Student: The target is an Rx N-terminal domain-containing protein from Pentapetalae, possibly just one domain of it: MALPNFNALRDLHNSANDLLHSPEIQQVLVNQKQEKWLHEVSESSLRMLDVCGISKDVLLLVKEHLLDLQFTLRRKRVSKPDISTKIAAYNFYRKKLKKETMKCLKSLKGMKGKSVTSDISNVDHSIIVVVEVLREVRVTTITIVESLLSLISIPWLDQGSSKGSFIRSTFLRSSGQSSYDFCDETALHTADKRLEAVEIAVEDLEVELECMFRRLIQTRVLLLNILTN

The starting binder is this nanobody: QVQLVESGGGLVQPRGSLRLSCAASGFTSHILYESWYRQAPGKEREMVSTIFATTGSTNYSDSVKGRFTISRDNAKNTVYLHMNSLKPEDTAVYYCNAFDGKMGPWGQGTQVTVSS

Co-folded model of the target and the binder:
Amino acid sequence: MALPNFNALRDLHNSANDLLHSPEIQQVLVNQKQEKWLHEVSESSLRMLDVCGISKDVLLLVKEHLLDLQFTLRRKRVSKPDISTKIAAYNFYRKKLKKETMKCLKSLKGMKGKSVTSDISNVDHSIIVVVEVLREVRVTTITIVESLLSLISIPWLDQGSSKGSFIRSTFLRSSGQSSYDFCDETALHTADKRLEAVEIAVEDLEVELECMFRRLIQTRVLLLNILTN
Amino acid sequence: QVQLVESGGGLVQPRGSLRLSCAASGFTSHILYESWYRQAPGKEREMVSTIFATTGSTNYSDSVKGRFTISRDNAKNTVYLHMNSLKPEDTAVYYCNAFDGKMGPWGQGTQVTVSS
């Protein structure tokens, strides 16, 4: 899955925040603080913050569980009940957090159907740039969060997946007396490498989400100051 | 000096087509965002179409959606507006603008006239 160009988005978003810092732009926006379109822009920024905030929480929880699972896989003697318990916990919390993240995402997507730009086509040129940049940030936020939800699914860990379960493939030769005695070391090594790749991707997204979240806080503060002035 | 030069305007019959070009020069930073605006006599300048140079994302005003297409040639630093199914109400002076972190200047524009 292709990720957005985060450097270009950073430059765009920072430039929009710089425009919002301009006293001239702030005065124009204060004069329009009763306008429906400005309140919609402010609401969109809040929904982007909500989606980014919960996404950061999801990444933190996923990272903690993946590290714990990797540590367990690297033990001298791998316990099937220990691994099964950790996989079950991961899938339970991942599904719960996905459900909550999808609520925030749907709320943000619900604003996508009407262009704010068409409501303000006759306002100042710099303001149109700010609105268009925030619309691009919104599209990118949606893309990042959808990428996150795809990344953390990890189908081979899900017992309901038709692609098979890690537990089933790793402990196939259980003699029925002890689930600990028969482990496929190749399957364990392969699983460890797969989890390492997911962990790296999770860390990369965490950095970028934190940076975007900080920029959105700046945007939100600027818009609130304008609306309450 | 930063400069934007619009071209490609002219007189066209209703339902005809035109392609406008905007050549950008003198920008010291990467162009992040480009736009087409138009101004009909006695009316305020209005946004027509926008494109993000880095992502290729586009937007259109409701009045031109489905008829106009914006595109960019990064190698030439040139943005195009392909106008199809032209109507008399599309008659205006068309301007492009570019944003590299600062608002670029307006050019002289290019006249598009759709005969009634």

Where do they meet?

Tutor: On a largely helical surface. All structures and binding changes here are computed predictions, with no measurement behind them. Numbering runs sequentially along each chain, without an antibody scheme.

The binder's L32, Y33, F52, F99 and M103 cover a patch that includes the target's L12, L19, V129 and V133. Polar side chains in CDR2 hydrogen-bond to target E132 and E136, while framework residues Y37 and W106 meet target H125.

Student: The first round is L32M, in CDR1, where leucine rests against target D11 and L12. What happens?

Tutor: Predicted binding is improved, and this becomes the best design so far. Methionine touches the same two residues, so the contacts alone don't explain the gain. Its flexible, unbranched chain may fit them more comfortably.

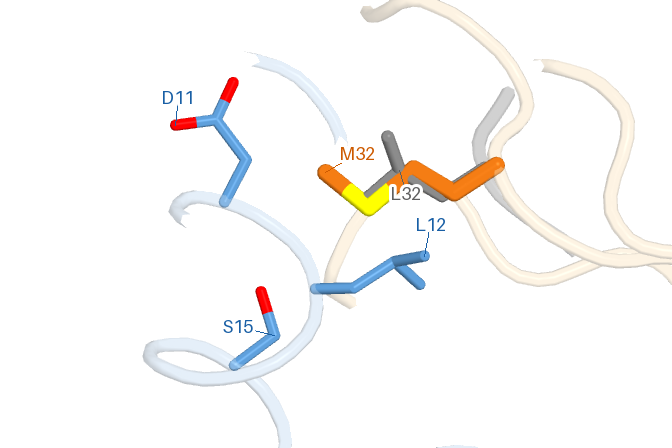
L32M beside target D11, L12 and S15, with the old side chain gray, the new one orange and target residues blue. In every panel, a dashed line is a polar contact in that particular model; only those that persist from model to model count as bonds in the text.

Student: In CDR3, F99 lies against target S15, L19 and V129. What about F99Y?

Tutor: It is a far poorer predicted binder, so phenylalanine stays. Tyrosine keeps those contacts and even adds a hydrogen bond to S15. That bond may not repay the cost of fitting a hydroxyl into a mostly greasy space and stripping away its water.

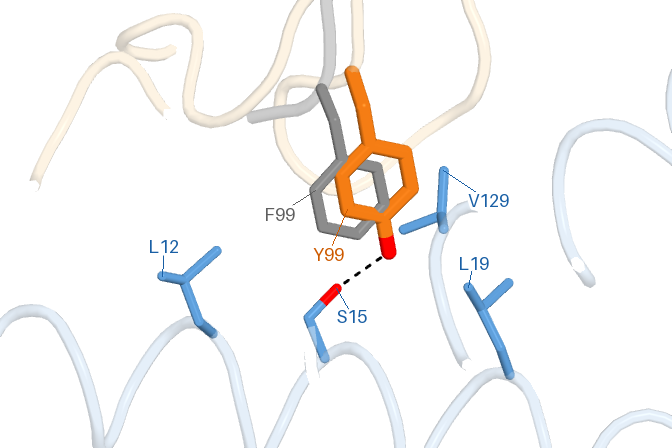
F99Y with target L12, S15, L19 and V129.

Student: N59 in CDR2 hydrogen-bonds to target E132 and touches both it and R135. How does N59H fare?

Tutor: It is expected to hurt badly and is dropped. The binder can no longer be placed reliably on the target. Perhaps the bulkier ring cannot reproduce the geometry of asparagine's hydrogen bond.

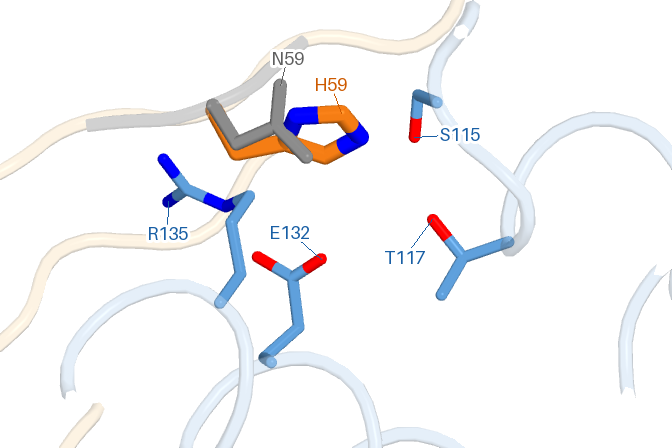
N59H laid onto the earlier design's pose, with target T117, E132 and R135.

Student: N97R changes a CDR3 residue that has no consistent contact with the target. What does arginine do there?

Tutor: Predicted binding is sharply reduced, so N97 remains. No convincing bound arrangement emerges. A long, charged side chain at the base of CDR3 might disturb the loop, though there are no contacts to confirm that.

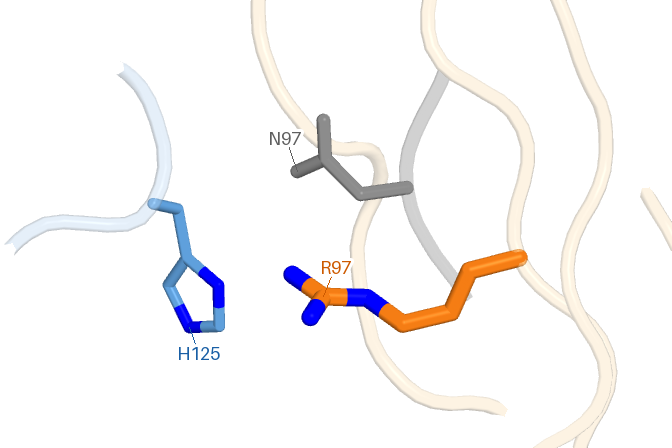
N97R with target H125.

Student: G101, also in CDR3, only grazes target S15. What follows from G101R?

Tutor: It is predicted to destabilize the complex greatly and is discarded. Arginine still only brushes S15, but the binder shifts, separating its Y37 from target I128 and its M103 from target S126. The mutation seems to cost packing elsewhere while gaining none locally.

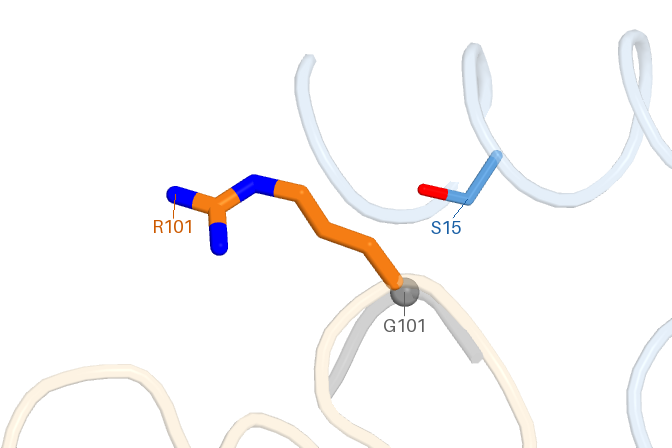
G101R with target S15.

Student: Back in CDR1, M32 touches target D11 and L12. How does M32Y compare?

Tutor: It is far inferior by the score, and methionine is kept. The variant has no dependable binding position. Since leucine and methionine both fit, the broad, rigid ring may simply be too much for this spot.

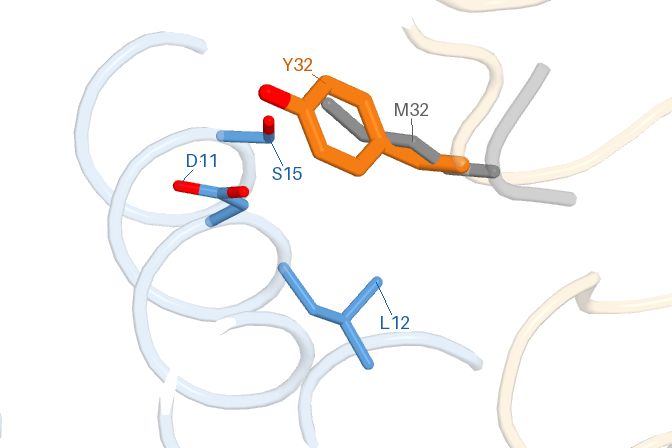
M32Y with target D11, L12 and S15.

Student: S35 in CDR1 makes no lasting contact with the target. What does S35A do?

Tutor: Predicted binding is essentially unchanged, so serine carries forward. Alanine makes no lasting contact either. Elsewhere, binder M32 gains target S15 and M47 gains I128, while binder Y33 loses target V129 and T54 loses A8. Those changes may roughly cancel, and the serine hydroxyl appears dispensable.

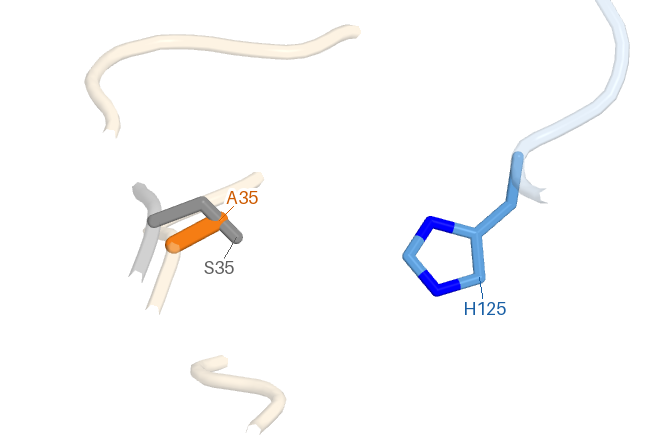
S35A with target H125.

Student: F52 in CDR2 sits among target L12, E132, V133 and E136. What is the effect of F52Y?

Tutor: The variant is a much poorer predicted binder and is set aside. Its placement on the target becomes uncertain. The ring is probably enclosed closely enough, partly by nonpolar L12 and V133, that an added hydroxyl has nowhere suitable to go.

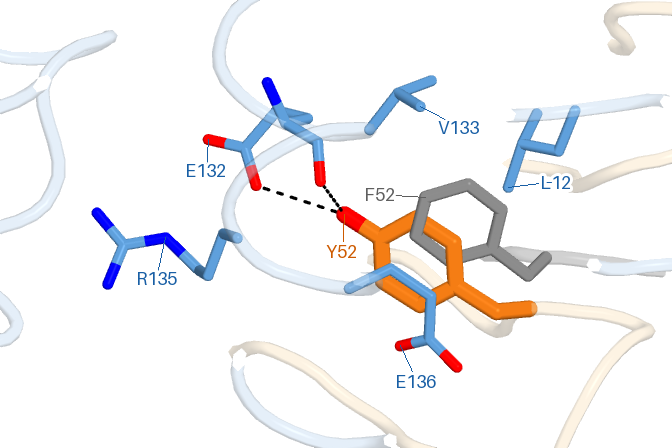
F52Y with target L12, E132, V133 and E136.

Student: And S35Y, at that serine with no regular partner on the target?

Tutor: That mutation is expected to hurt severely, so it isn't kept. No clear docking arrangement survives. A large ring here could crowd neighbouring binder side chains that do meet the target.

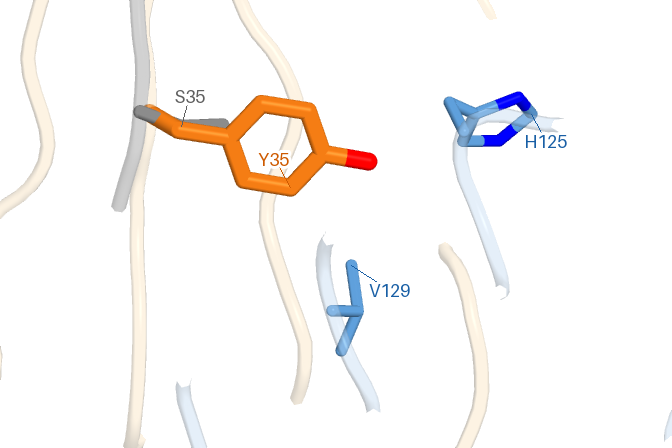
S35Y with target H125 and V129.

Student: G101V replaces the glycine that skims target S15. How does valine do?

Tutor: Predicted binding is reduced, though less drastically than with arginine, and glycine stays. Valine also hardly reaches S15, while binder M32 trades target D11 for A8. Both replacements suggest that CDR3 benefits from glycine's small size or backbone freedom.

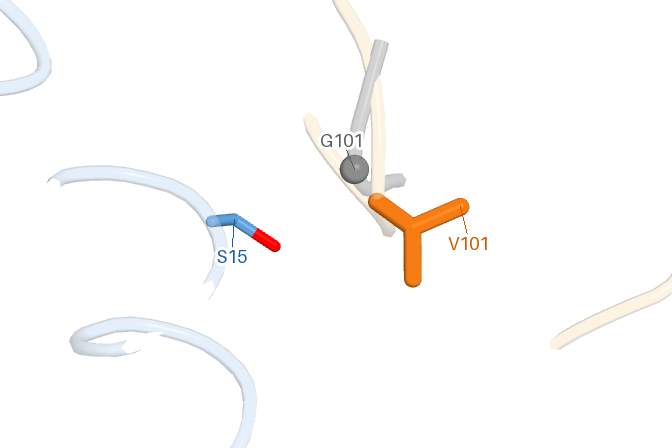
G101V with target S15.

Student: S35R puts a long, positive side chain where serine has no stable target contact. What is the result?

Tutor: It is predicted to destabilize the complex strongly, and serine is retained. There is no trustworthy pose to read contacts from. Although the site has acidic residues, any attraction is probably outweighed by the difficulty of accommodating arginine.

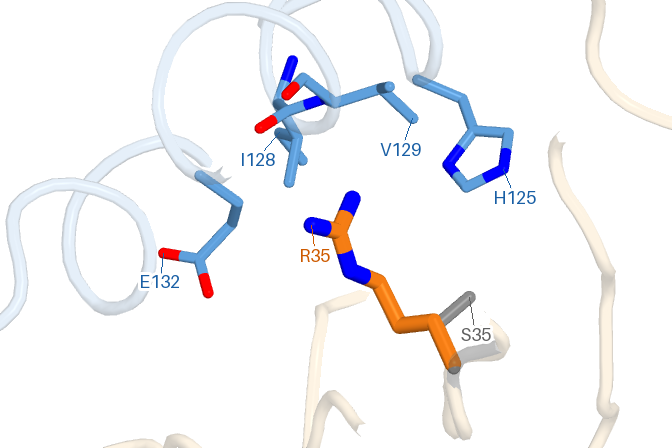
S35R laid onto the earlier design's pose, with target H125, I128, V129 and E132.

Student: F99L swaps the ring touching target S15, L19 and V129 for a smaller side chain. How does that round go?

Tutor: It gives a better predicted binder, so the best design so far now carries L32M and F99L. Leucine keeps only the L19 contact, while binder M32 picks up target S15. A compact, nonpolar residue may let the surfaces settle together more easily than either aromatic ring does, even though it touches less itself.

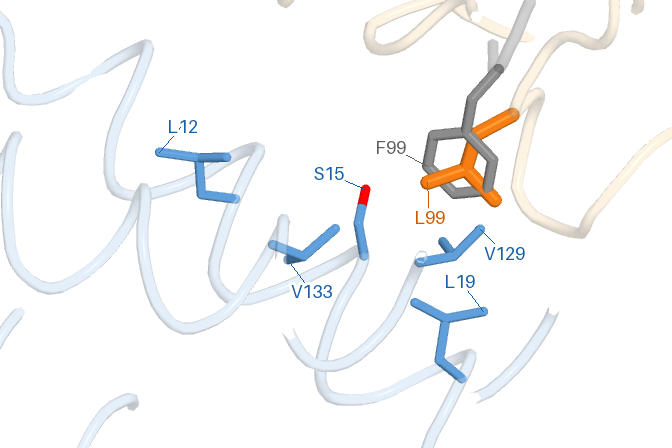
F99L with target L12, S15, L19, V129 and V133.

Student: In this design, S35 lightly brushes target H125. What about S35T?

Tutor: Predicted binding is greatly reduced, so S35 stays. Threonine has no steady hold on the target, and the hydrogen bond from binder T50 to target E132 disappears. Its branching methyl group may nudge neighbours aside, which would fit with alanine being tolerated while the larger residues are not.

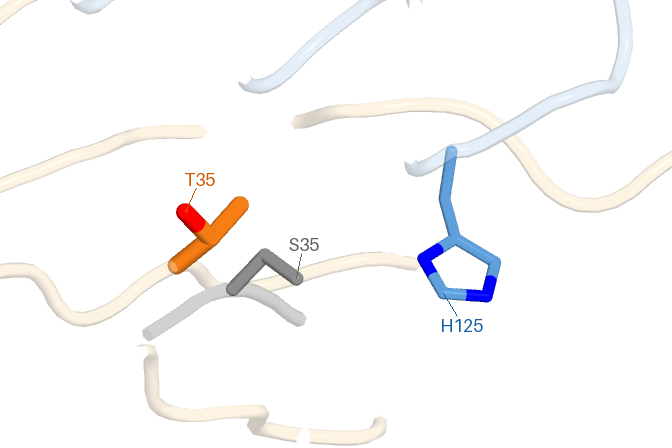
S35T with target H125.

Student: Y33 in CDR1 lies across target V129 and E132. What does Y33R bring?

Tutor: A design that is much inferior by the score, so tyrosine remains. The complex has no well-defined arrangement. Arginine could in principle pair with E132, but it probably replaces the ring's flat packing surface poorly.

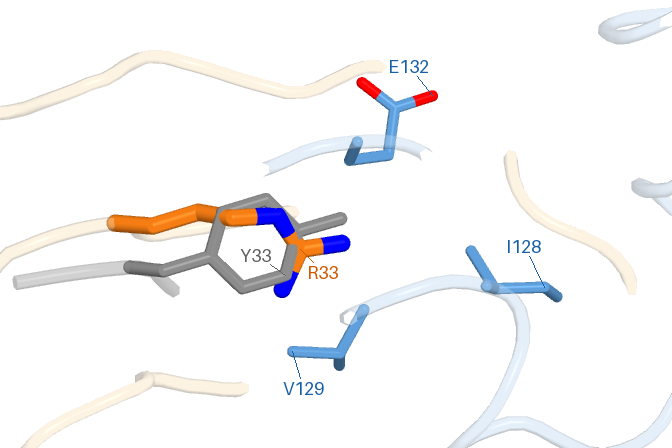
Y33R with target I128, V129 and E132.

Student: F52Y comes up again, now alongside L99. The phenylalanine still contacts target L12, E132, V133 and E136. How does it fare here?

Tutor: Again it is expected to hurt greatly, and F52 is kept. The binder once more lacks a reliable placement, suggesting that the hydroxyl causes a local problem which the change at position 99 doesn't relieve.

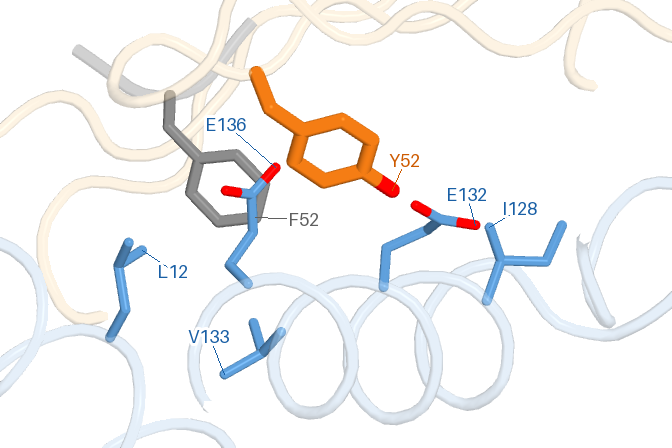
F52Y with target L12, I128, E132, V133 and E136.

Student: N59D alters the asparagine that hydrogen-bonds to target E132. What happens?

Tutor: Predicted binding is steeply reduced, and asparagine stays. No credible bound pose is found. Aspartate has nearly the same shape, but it lacks the amide's hydrogen-bond donor, and its negative charge would likely repel E132.

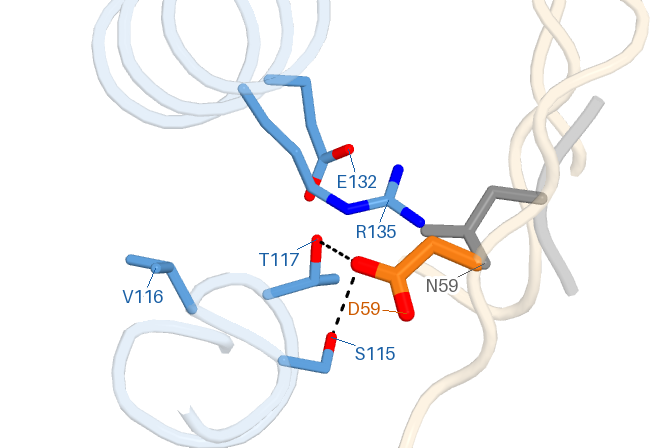
N59D with target T117, E132 and R135.

Student: Which design comes out best overall?

Tutor: The one carrying L32M and F99L: QVQLVESGGGLVQPRGSLRLSCAASGFTSHIMYESWYRQAPGKEREMVSTIFATTGSTNYSDSVKGRFTISRDNAKNTVYLHMNSLKPEDTAVYYCNALDGKMGPWGQGTQVTVSS

It is a far better predicted binder than the starting nanobody, although confidence in its modelled interface is only moderate.

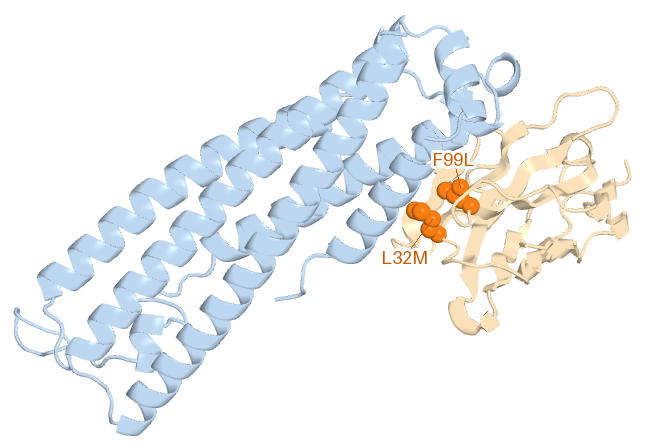
The whole final complex, with the target pale blue, the binder pale orange and the side chains changed by L32M and F99L as orange spheres.

Student: So what does this target want from a binder?

Tutor: The predictions favor medium-sized, nonpolar side chains facing the target's stretch from L12 to L19: methionine at binder position 32 against L12 and S15, and leucine at 99 against L19. They also favor keeping the binder's aromatic Y33 over target V129 and E132, and its F52 against target L12 and V133.

Around the target's glutamates, the modelled interface uses neutral hydrogen-bond donors, with binder T50 and N59 reaching E132, and T55 and S57 reaching E136. Binder Y37, M103 and W106 gather around target H125. Of these positions only 59 is varied, so the case for the others rests on contacts alone.

Residues with little direct contact matter too: the predictions prefer serine or alanine at binder position 35, glycine at 101, and asparagine over arginine at 97. They argue against tyrosine at 32, 52 or 99, arginine at 33, histidine or aspartate at 59, and added bulk at 35 or 101.